Researcher: The target is a toluene tolerance protein from Pseudomonadota, possibly one domain of it: MALPLGAAAQQASGTVPGPAPQELIEESAQAMLEALDADREAYQKDAAKVRALVDRVLLPHFDTDYSAMLVLGKHWRTASPEQRKRFVEAFYQSLLSKYGAALASFTGENLTMLPFRGDLASGRATVRTEVTTSDGTRVPVNYSMRATQDGWKAWDVTIEGISYVKNFRTDFGAEIDQRGLDAVIERLESESGAAGEAGDAAAG

The starting binder is a nanobody: QLQLVESGGGLVQAGGSMRLSCAASRNILFFAVGWHRQAPGKQRELVAKIELLLTTYADSVKGRFTISRDNTKNTVYLQMNSLKVEDTAVYYCAATDGSTNEEYWGQGTQVTVSS

The two are predicted to dock like this:
């Protein structure tokens, strides 16, 4: 019998929706490249356009809740549901406003997918890539992946051996200890709003 | 929370080369790090910037200057080749924190290119 288990068990135990981790990263990079190549000058001049592209193409495949929980660390447990929701949204929008130009310059031609190692049955995987910089230096960029009911999702990126989750957990932890979580959330909300609006808050 | 210390400046003859270093007190991968310069009587201008894996350069230095980063040493470099008298300036390292959006500046290092 091709279906020896109940429908719910079959979907839960062996069927993660969507592509496997390696394919997911490769397809997402290709989709970004295709969009960027169609109008590179526009993306390089318009941060809101880059943000919209990332929101459409990349962010659905990133576990923003899980990643933000790890970034907040001990402060996640004491945060209210509203604070958690606000932080998750503001953190990622602030990162996009900050790093969007770098993303808009992605060419894809310098990206190499390395052979997958690991066991997908564990529900965890690392996708290994290398990016070749303009001077020929090969830089490892690895994606930490987890299986979810909505498919495989990335939750951390490690560039040259440095985890973004670990780096930002240190920084936000210190800032929250000094200023409180609400102040940090408000700052992040201000940064993401300023990037997405006509003129900065200090347009003078 | 971040200290930046420039080094490597000095006197060099036109056509020569020089490498500036910007040592940071912690890892700077997720910082946007740039070299700026200010010649006497001129406004400060961005010379080169590294942000994640992207490098950008002012038109006046393209092909002559190279910015790079060594994360194991928390250091950003500016390799300056084919130096011209107009490259004479105080060079500043500046970094913007991706987490807090705070800007940090070094004290500057003098580069003097003699003819």
């Amino acid at each position: 019998m091709a279906l020896p288990l109940g429908a719910a068990a079959q979907q839960a135990s062996g069927t993660v929706p969507g592509p496997a981790p390696q394919e997911l990263i490769e397809e997402s990079a290709q989709a970004m490249l295709e969009a960027l190549d169609a109008d590179r000058e526009a993306y390089q001049k318009d941060a809101a356009k880059v943000r919209a592209l990332v929101d459409r193409v990349l962010l659905p495949h990133f576990d923003t809740d899980y990643s933000a929980m790890l970034v907040l660390g001990k402060h996640w447990r004491t945060a209210s549901p509203e604070q958690r929701k606000r932080f998750v949204e503001a953190f990622y929008q602030s990162l996009l406003s900050k790093y969007g130009a770098a993303l808009a310059s992605f060419t894809g031609e310098n990206l190499t997918m390395l052979p997958f190692r690991g066991d997908l049955a564990s529900g965890r995987a690392t996708v290994r890539t290398e990016v070749t910089t303009s001077d020929g230096t090969r830089v490892p960029v690895n994606y930490s992946m987890r299986a979810t009911q909505d498919g495989w999702k990335a939750w951390d990126v490690t560039i040259e051996g440095i985890s973004y989750v670990k780096n930002f957990r240190t920084d936000f932890g210190a800032e929250i200890d000094q200023r409180g979580l609400d102040a940090v959330i408000e700052r992040l909300e201000s940064e993401s709003g300023a990037a997405g609006e006509a003129g900065d808050a200090a347009a003078g | 929370q971040l200290q930046l210390v420039e080094s490597g400046g000095g006197l060099v003859q036109a056509g020569g080369s020089m490498r500036l270093s910007c040592a940071a007190s912690r890892n700077i991968l997720f910082f946007a790090v740039g070299w700026h310069r200010q010649a006497p009587g001129k406004q400060r201008e961005l010379v080169a910037k590294i942000e994640l894996l992207l490098t950008t350069y002012a038109d006046s230095v393209k092909g002559r200057f190279t910015i790079s980063r060594d994360n194991t040493k928390n250091t950003v470099y500016l390799q300056m080749n084919s130096l011209k008298v107009e490259d004479t300036a105080v060079y500043y390292c500046a970094a913007t924190d991706g987490s807090t959006n705070e800007e940090y500046w070094g004290q500057g290092t003098q580069v003097t290119v003699s003819s």

How does it sit?

Modeller: The structures and binding outcomes here are all predictions, with no measurements behind them. Numbering is sequential along each chain, not an antibody scheme.

In CDR1, Leu29 rests against target Ile159 and Ile162, Phe30 against Tyr164 and Phe168, and Arg26 forms a salt bridge with Asp171. In CDR2, Leu52 meets target Tyr99, and Leu53 covers Val131 and Val139. Framework Arg69 and Asn71 engage target Glu160. CDR3 places Asp97 and Ser99 beside target Asp171, while Asn101 hydrogen-bonds to Lys98.

Researcher: I'll call the best design so far the template. Would the binder replacements Leu52Glu and Ser99Phe tighten or loosen its grip?

Modeller: Loosen it, by prediction. Leu52 lies against target Tyr99, and Ser99 fits against Phe168, Asp171 and Phe172. The candidate has no reliable pose, so its contacts are unknown. A charge at 52 or bulk at 99 could be responsible.

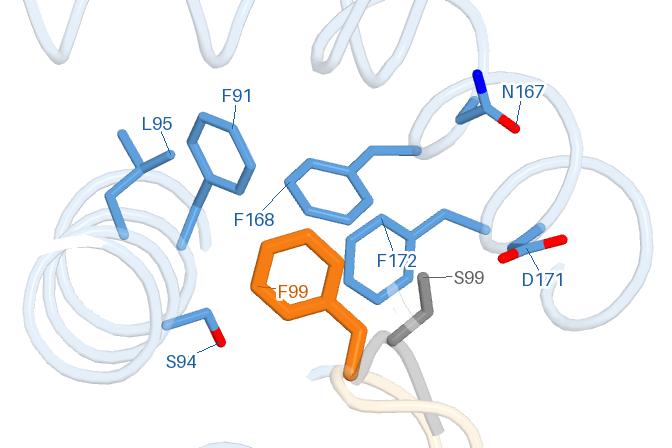
Ser99Phe near target Phe168, Asp171 and Phe172, with the old side chain gray, the new one orange and target residues blue. Each close-up shows one of several predicted models, with close polar atoms joined by dashes; a bond that most other predictions lack is treated as absent in the text.

Researcher: Rank Leu52Phe alone against the template: which binds more strongly?

Modeller: The template is predicted to. Again the candidate cannot be placed with confidence. Phenylalanine is still hydrophobic, so the space beside target Tyr99 may simply not suit a large, rigid ring.

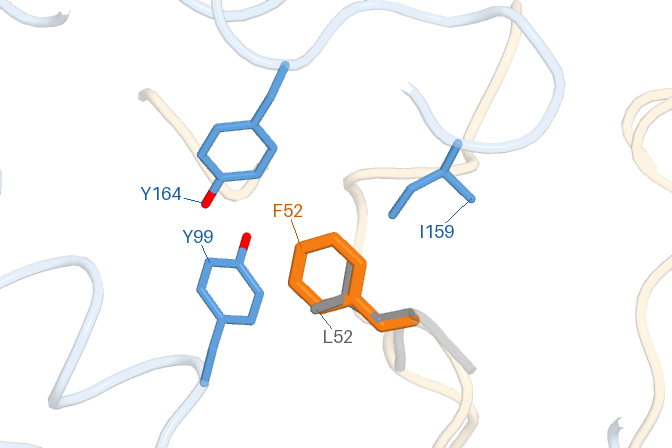
Leu52Phe with target Tyr99, Ile159 and Tyr164.

Researcher: Does Phe31Val improve or worsen binding?

Modeller: Neither; it is predicted neutral, and the template stays. Phe31 only grazes target Tyr99, and valine makes no lasting contact. The binder's Arg26 loses its salt bridge to Asp171, and its Leu54 loses touch with Ser105, at no evident cost.

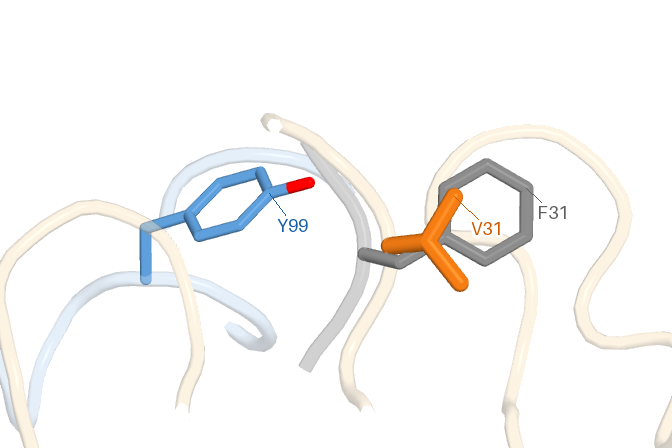
Phe31Val with target Tyr99.

Researcher: Is the candidate with Leu54Lys and Asp97Asn predicted to be the better binder?

Modeller: Yes, predicted far better, and it becomes the template. Asp97 holds a negative charge close to target Asp171, whereas the similarly sized, neutral asparagine hydrogen-bonds to it. Leu54 touches target Ala102 and Ser105, while Lys54 finds no stable partner. Elsewhere, binder Leu52 gains Ala102, Gly98 gains a backbone hydrogen bond to target Lys98, and Phe30 loses Phe168. Relief of repulsion is the likeliest explanation, though this candidate cannot separate the replacements.

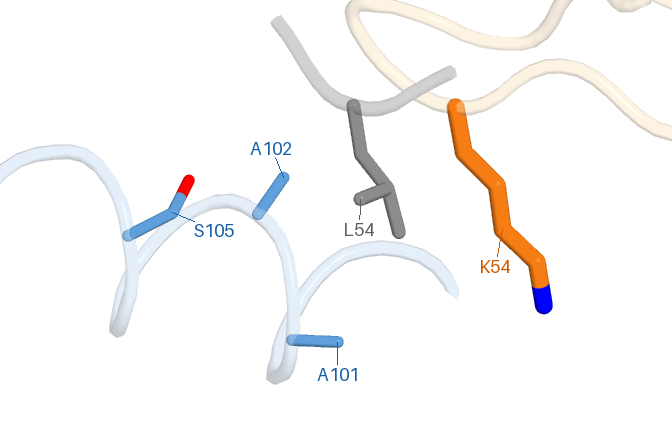
Leu54Lys with target Ala101, Ala102 and Ser105.

Researcher: Would Asn27Glu with Leu52Val tighten or loosen the grip?

Modeller: Loosen it, the prediction says. Position 27 touches target Ile162 either way. The shorter Val52 trades target Tyr99 and Ala102 for Ile159. Binder Phe30 also loses its backbone hydrogen bond to Tyr99, and Leu53 its contact with target Phe106. Leucine's reach may help seat both loops, but the new charge at 27 could also matter.

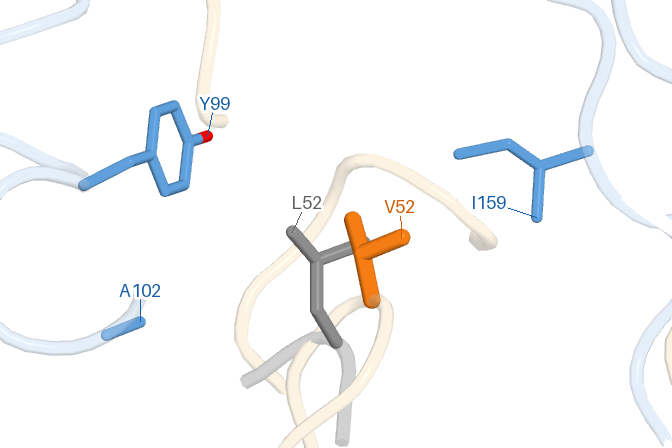
Leu52Val with target Tyr99, Ala102 and Ile159.

Researcher: Which binds more strongly, Asn101Lys or the template?

Modeller: The template, as modelled. Asn101 hydrogen-bonds to target Lys98 and Glu191, while lysine merely leans on Glu191. Binder Gly98 loses its bond to Lys98, and Ser99 its packing against Asp171. A long, positive side chain probably sits poorly so near the target's own lysine.

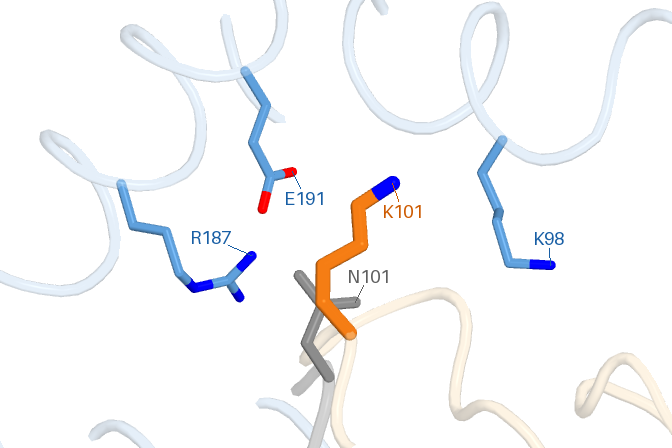
Asn101Lys with target Lys98, Arg187 and Glu191.

Researcher: Can you tell me whether Asn97Thr with Asn101Gly improves or worsens binding?

Modeller: It worsens predicted binding. Thr97 only brushes target Asp171, where asparagine makes a hydrogen bond, and Gly101 gives up the bonds to target Lys98 and Glu191. Binder Phe30 regains Phe168, evidently without compensating. Threonine may lack the reach, though either replacement could contribute.

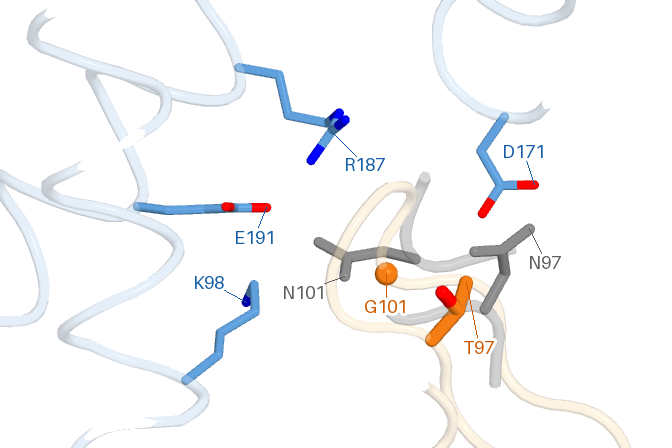
Asn97Thr and Asn101Gly with target Lys98, Asp171, Arg187 and Glu191.

Researcher: Is Ser99Ala predicted to be the better binder?

Modeller: Yes, predicted better, and it is carried forward. Alanine drops serine's contacts with target Asp171, including a hydrogen bond, but keeps Phe168, Phe172 and the backbone bond to Arg187. Binder Phe30 also returns to Phe168. A methyl group probably suits these aromatic neighbours better than a hydroxyl, which is costly to take out of water.

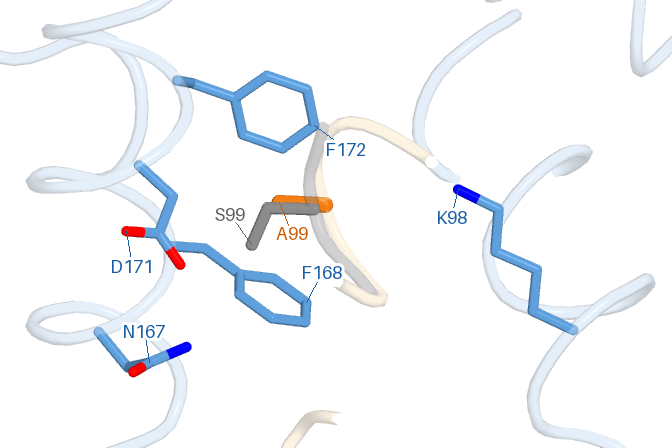
Ser99Ala with target Phe168, Asp171 and Phe172.

Researcher: Would Leu29Phe with Phe30Leu tighten or loosen the grip?

Modeller: They are expected to loosen it. Phe29 keeps target Ile159 and Ile162. Leu30 keeps Tyr164, Asn167, Phe168 and the backbone bond to Tyr99, but no longer reaches Ile162, and binder Arg26 loses its hydrogen bond to Asn167. Since the swap preserves overall hydrophobicity, shape seems to matter here.

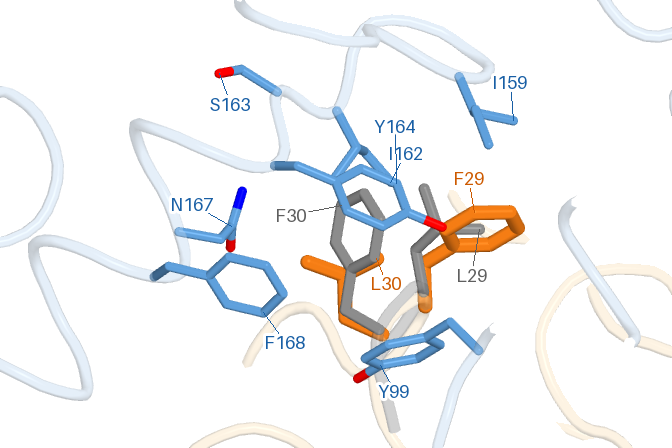
Leu29Phe and Phe30Leu with target Ile159, Ile162, Tyr164 and Phe168.

Researcher: How does Thr100Trp with Glu102Asp rank against the template?

Modeller: The template is predicted to bind far more strongly. Thr100 rests on target Asp171 and Glu175, and tryptophan adds Phe172 and Arg187. Binder position 102 has no persistent contact either way, while Leu52 loses target Ala102. These contacts don't explain so large a drop.

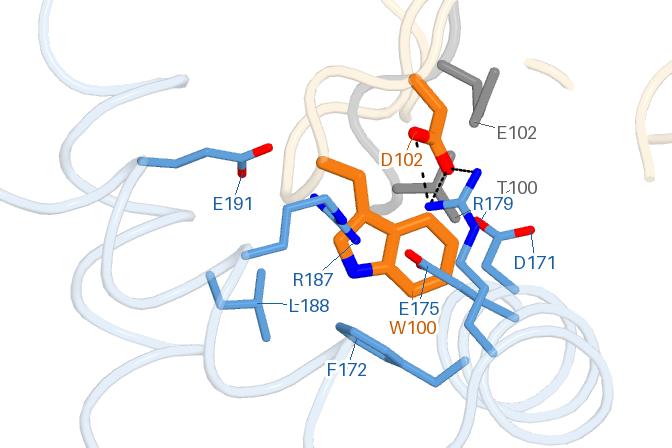
Thr100Trp and Glu102Asp with target Asp171, Phe172, Glu175 and Arg187.

Researcher: Does Ala32Ser with Asn101Ser improve or worsen binding?

Modeller: It improves computed binding, and both replacements join the template. Asn101 by now bonds only to target Glu191, whereas serine hydrogen-bonds to Lys98, Arg187 and Glu191. Binder Lys54 also gains Ala102, and Asn71 gains Ile162. A small hydroxyl may fit well among those charges. Position 32 has no consistent target contact before or after, but could act indirectly.

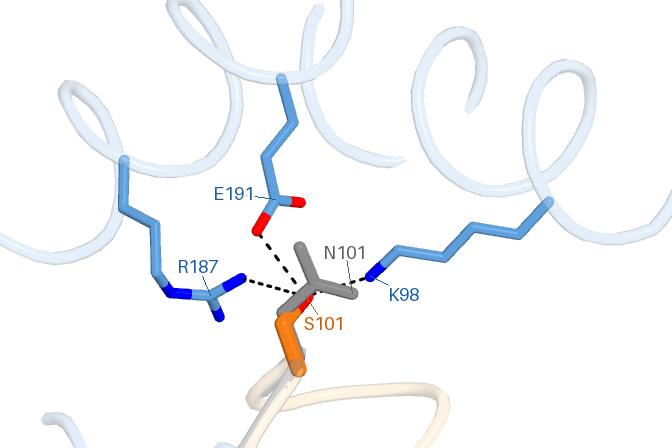
Asn101Ser with target Lys98, Arg187 and Glu191.

Researcher: Is Ser32Thr with Gly98Thr predicted to bind better?

Modeller: No, predicted comparable, so neither is kept. Position 32 still has no regular partner. Thr98 retains glycine's backbone bond to target Lys98 and adds packing and a hydrogen bond with Tyr99. There seems to be room for it, but the extra contacts bring no evident gain.

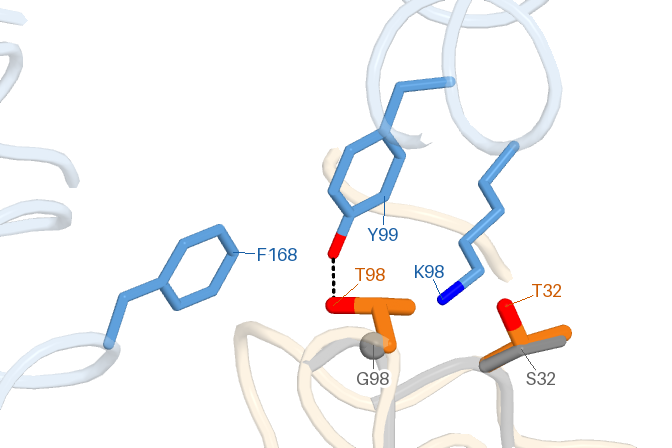
Ser32Thr and Gly98Thr with target Lys98, Tyr99 and Phe168.

Researcher: Would Lys54Leu with Ser101Gly tighten or loosen the grip?

Modeller: Likely neither, by prediction, and the template stands. Leucine touches target Ala101 and Ala102 just as lysine does, which hints that Asp97Asn drives the earlier large gain. Gly101 loses serine's hydrogen bonds and only skims target Lys98 and Arg187, so those bonds may matter less than they appear to, unless the replacements offset each other.

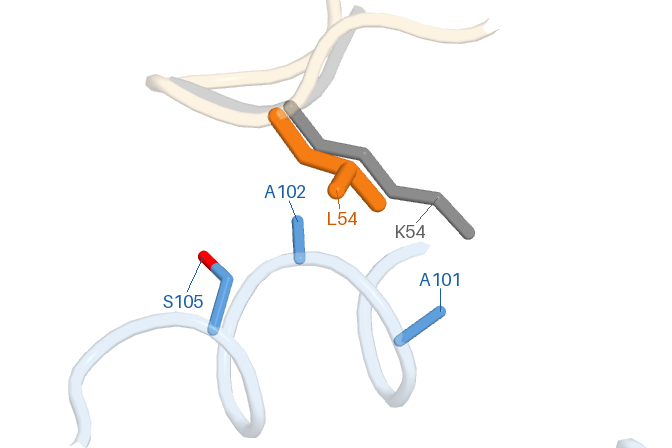
Lys54Leu with target Ala101, Ala102 and Ser105.

Researcher: Rank Asn97Tyr against the template: which is stronger?

Modeller: The template, by a large predicted margin. Tyrosine still hydrogen-bonds to target Asp171, adds a bond to Asn167 and presses against Phe168 and Asp171. However, binder Lys54, Asn71 and Thr100 lose their packing against Ala101, Ile162 and Asp171, respectively. The ring may nudge the whole nanobody out of its fit.

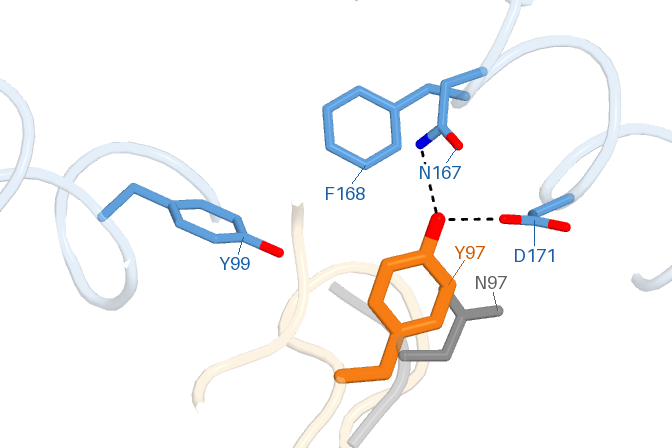
Asn97Tyr with target Asn167, Phe168 and Asp171.

Researcher: Does Glu51Ile with Ser101Gly improve or worsen binding?

Modeller: Neither; it looks neutral in the prediction and is not adopted. Glu51 hardly reaches target Lys98 and Ala102, while isoleucine settles against Tyr99 and Ala102. Gly101 again exchanges serine's hydrogen bonds for faint contacts. New hydrophobic packing might balance that loss, or both changes may matter little.

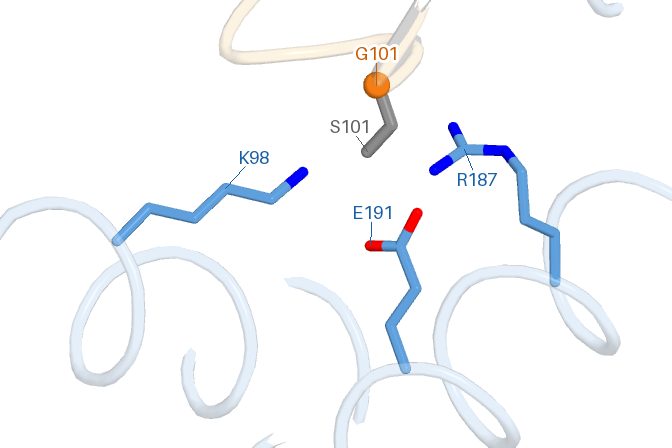
Ser101Gly with target Lys98, Arg187 and Glu191.

Researcher: Which design comes out best overall?

Modeller: The one carrying Ala32Ser, Leu54Lys, Asp97Asn, Ser99Ala and Asn101Ser: QLQLVESGGGLVQAGGSMRLSCAASRNILFFSVGWHRQAPGKQRELVAKIELLKTTYADSVKGRFTISRDNTKNTVYLQMNSLKVEDTAVYYCAATNGATSEEYWGQGTQVTVSS

It is predicted to bind far better than the starting design, with a confidently modelled interface.

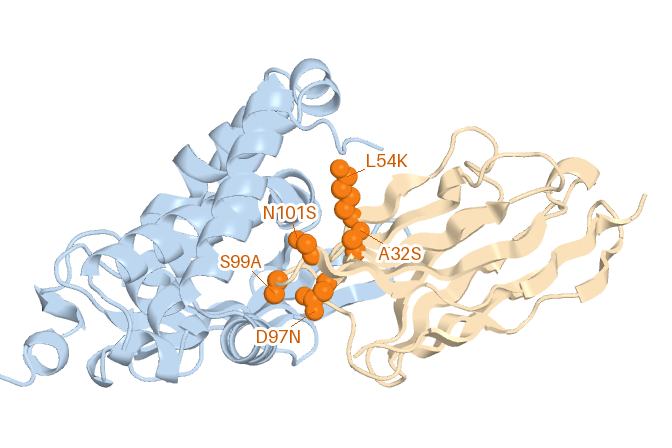
The whole final complex, with the target pale blue, the binder pale orange and side chains that differ from the start as orange spheres.

Researcher: What does this target want from a binder?

Modeller: The predictions favor closely fitted hydrophobic side chains in CDR1 and CDR2: Leu29 against target Ile159 and Ile162, Phe30 against Tyr164 and Phe168, Leu52 against Tyr99 and Ala102, and Leu53 against Phe106, Val131 and Val139. Binder Arg26 and Asn71 add polar links to Asp171 and Glu160, though they, like Leu53, are never varied.

In CDR3, they favor a neutral, modestly sized hydrogen-bonding partner for target Asp171, namely Asn97, and a small nonpolar Ala99 against target Phe168 and Phe172. Binder position 101 seems to want something small, with serine retained and glycine apparently tolerated. Positions 31, 32, 51, 54 and 98 look more permissive.

They argue against a negative charge or a large ring at 97, lysine at 101, phenylalanine at 52, and swapping residues 29 and 30. Glutamate or valine at 52 and aromatics at 99 or 100 are also suspect, though seen only in paired replacements. Extra contacts alone are a poor guide, since the candidates carrying Tyr97 and Trp100 both gain some and are predicted to bind far worse.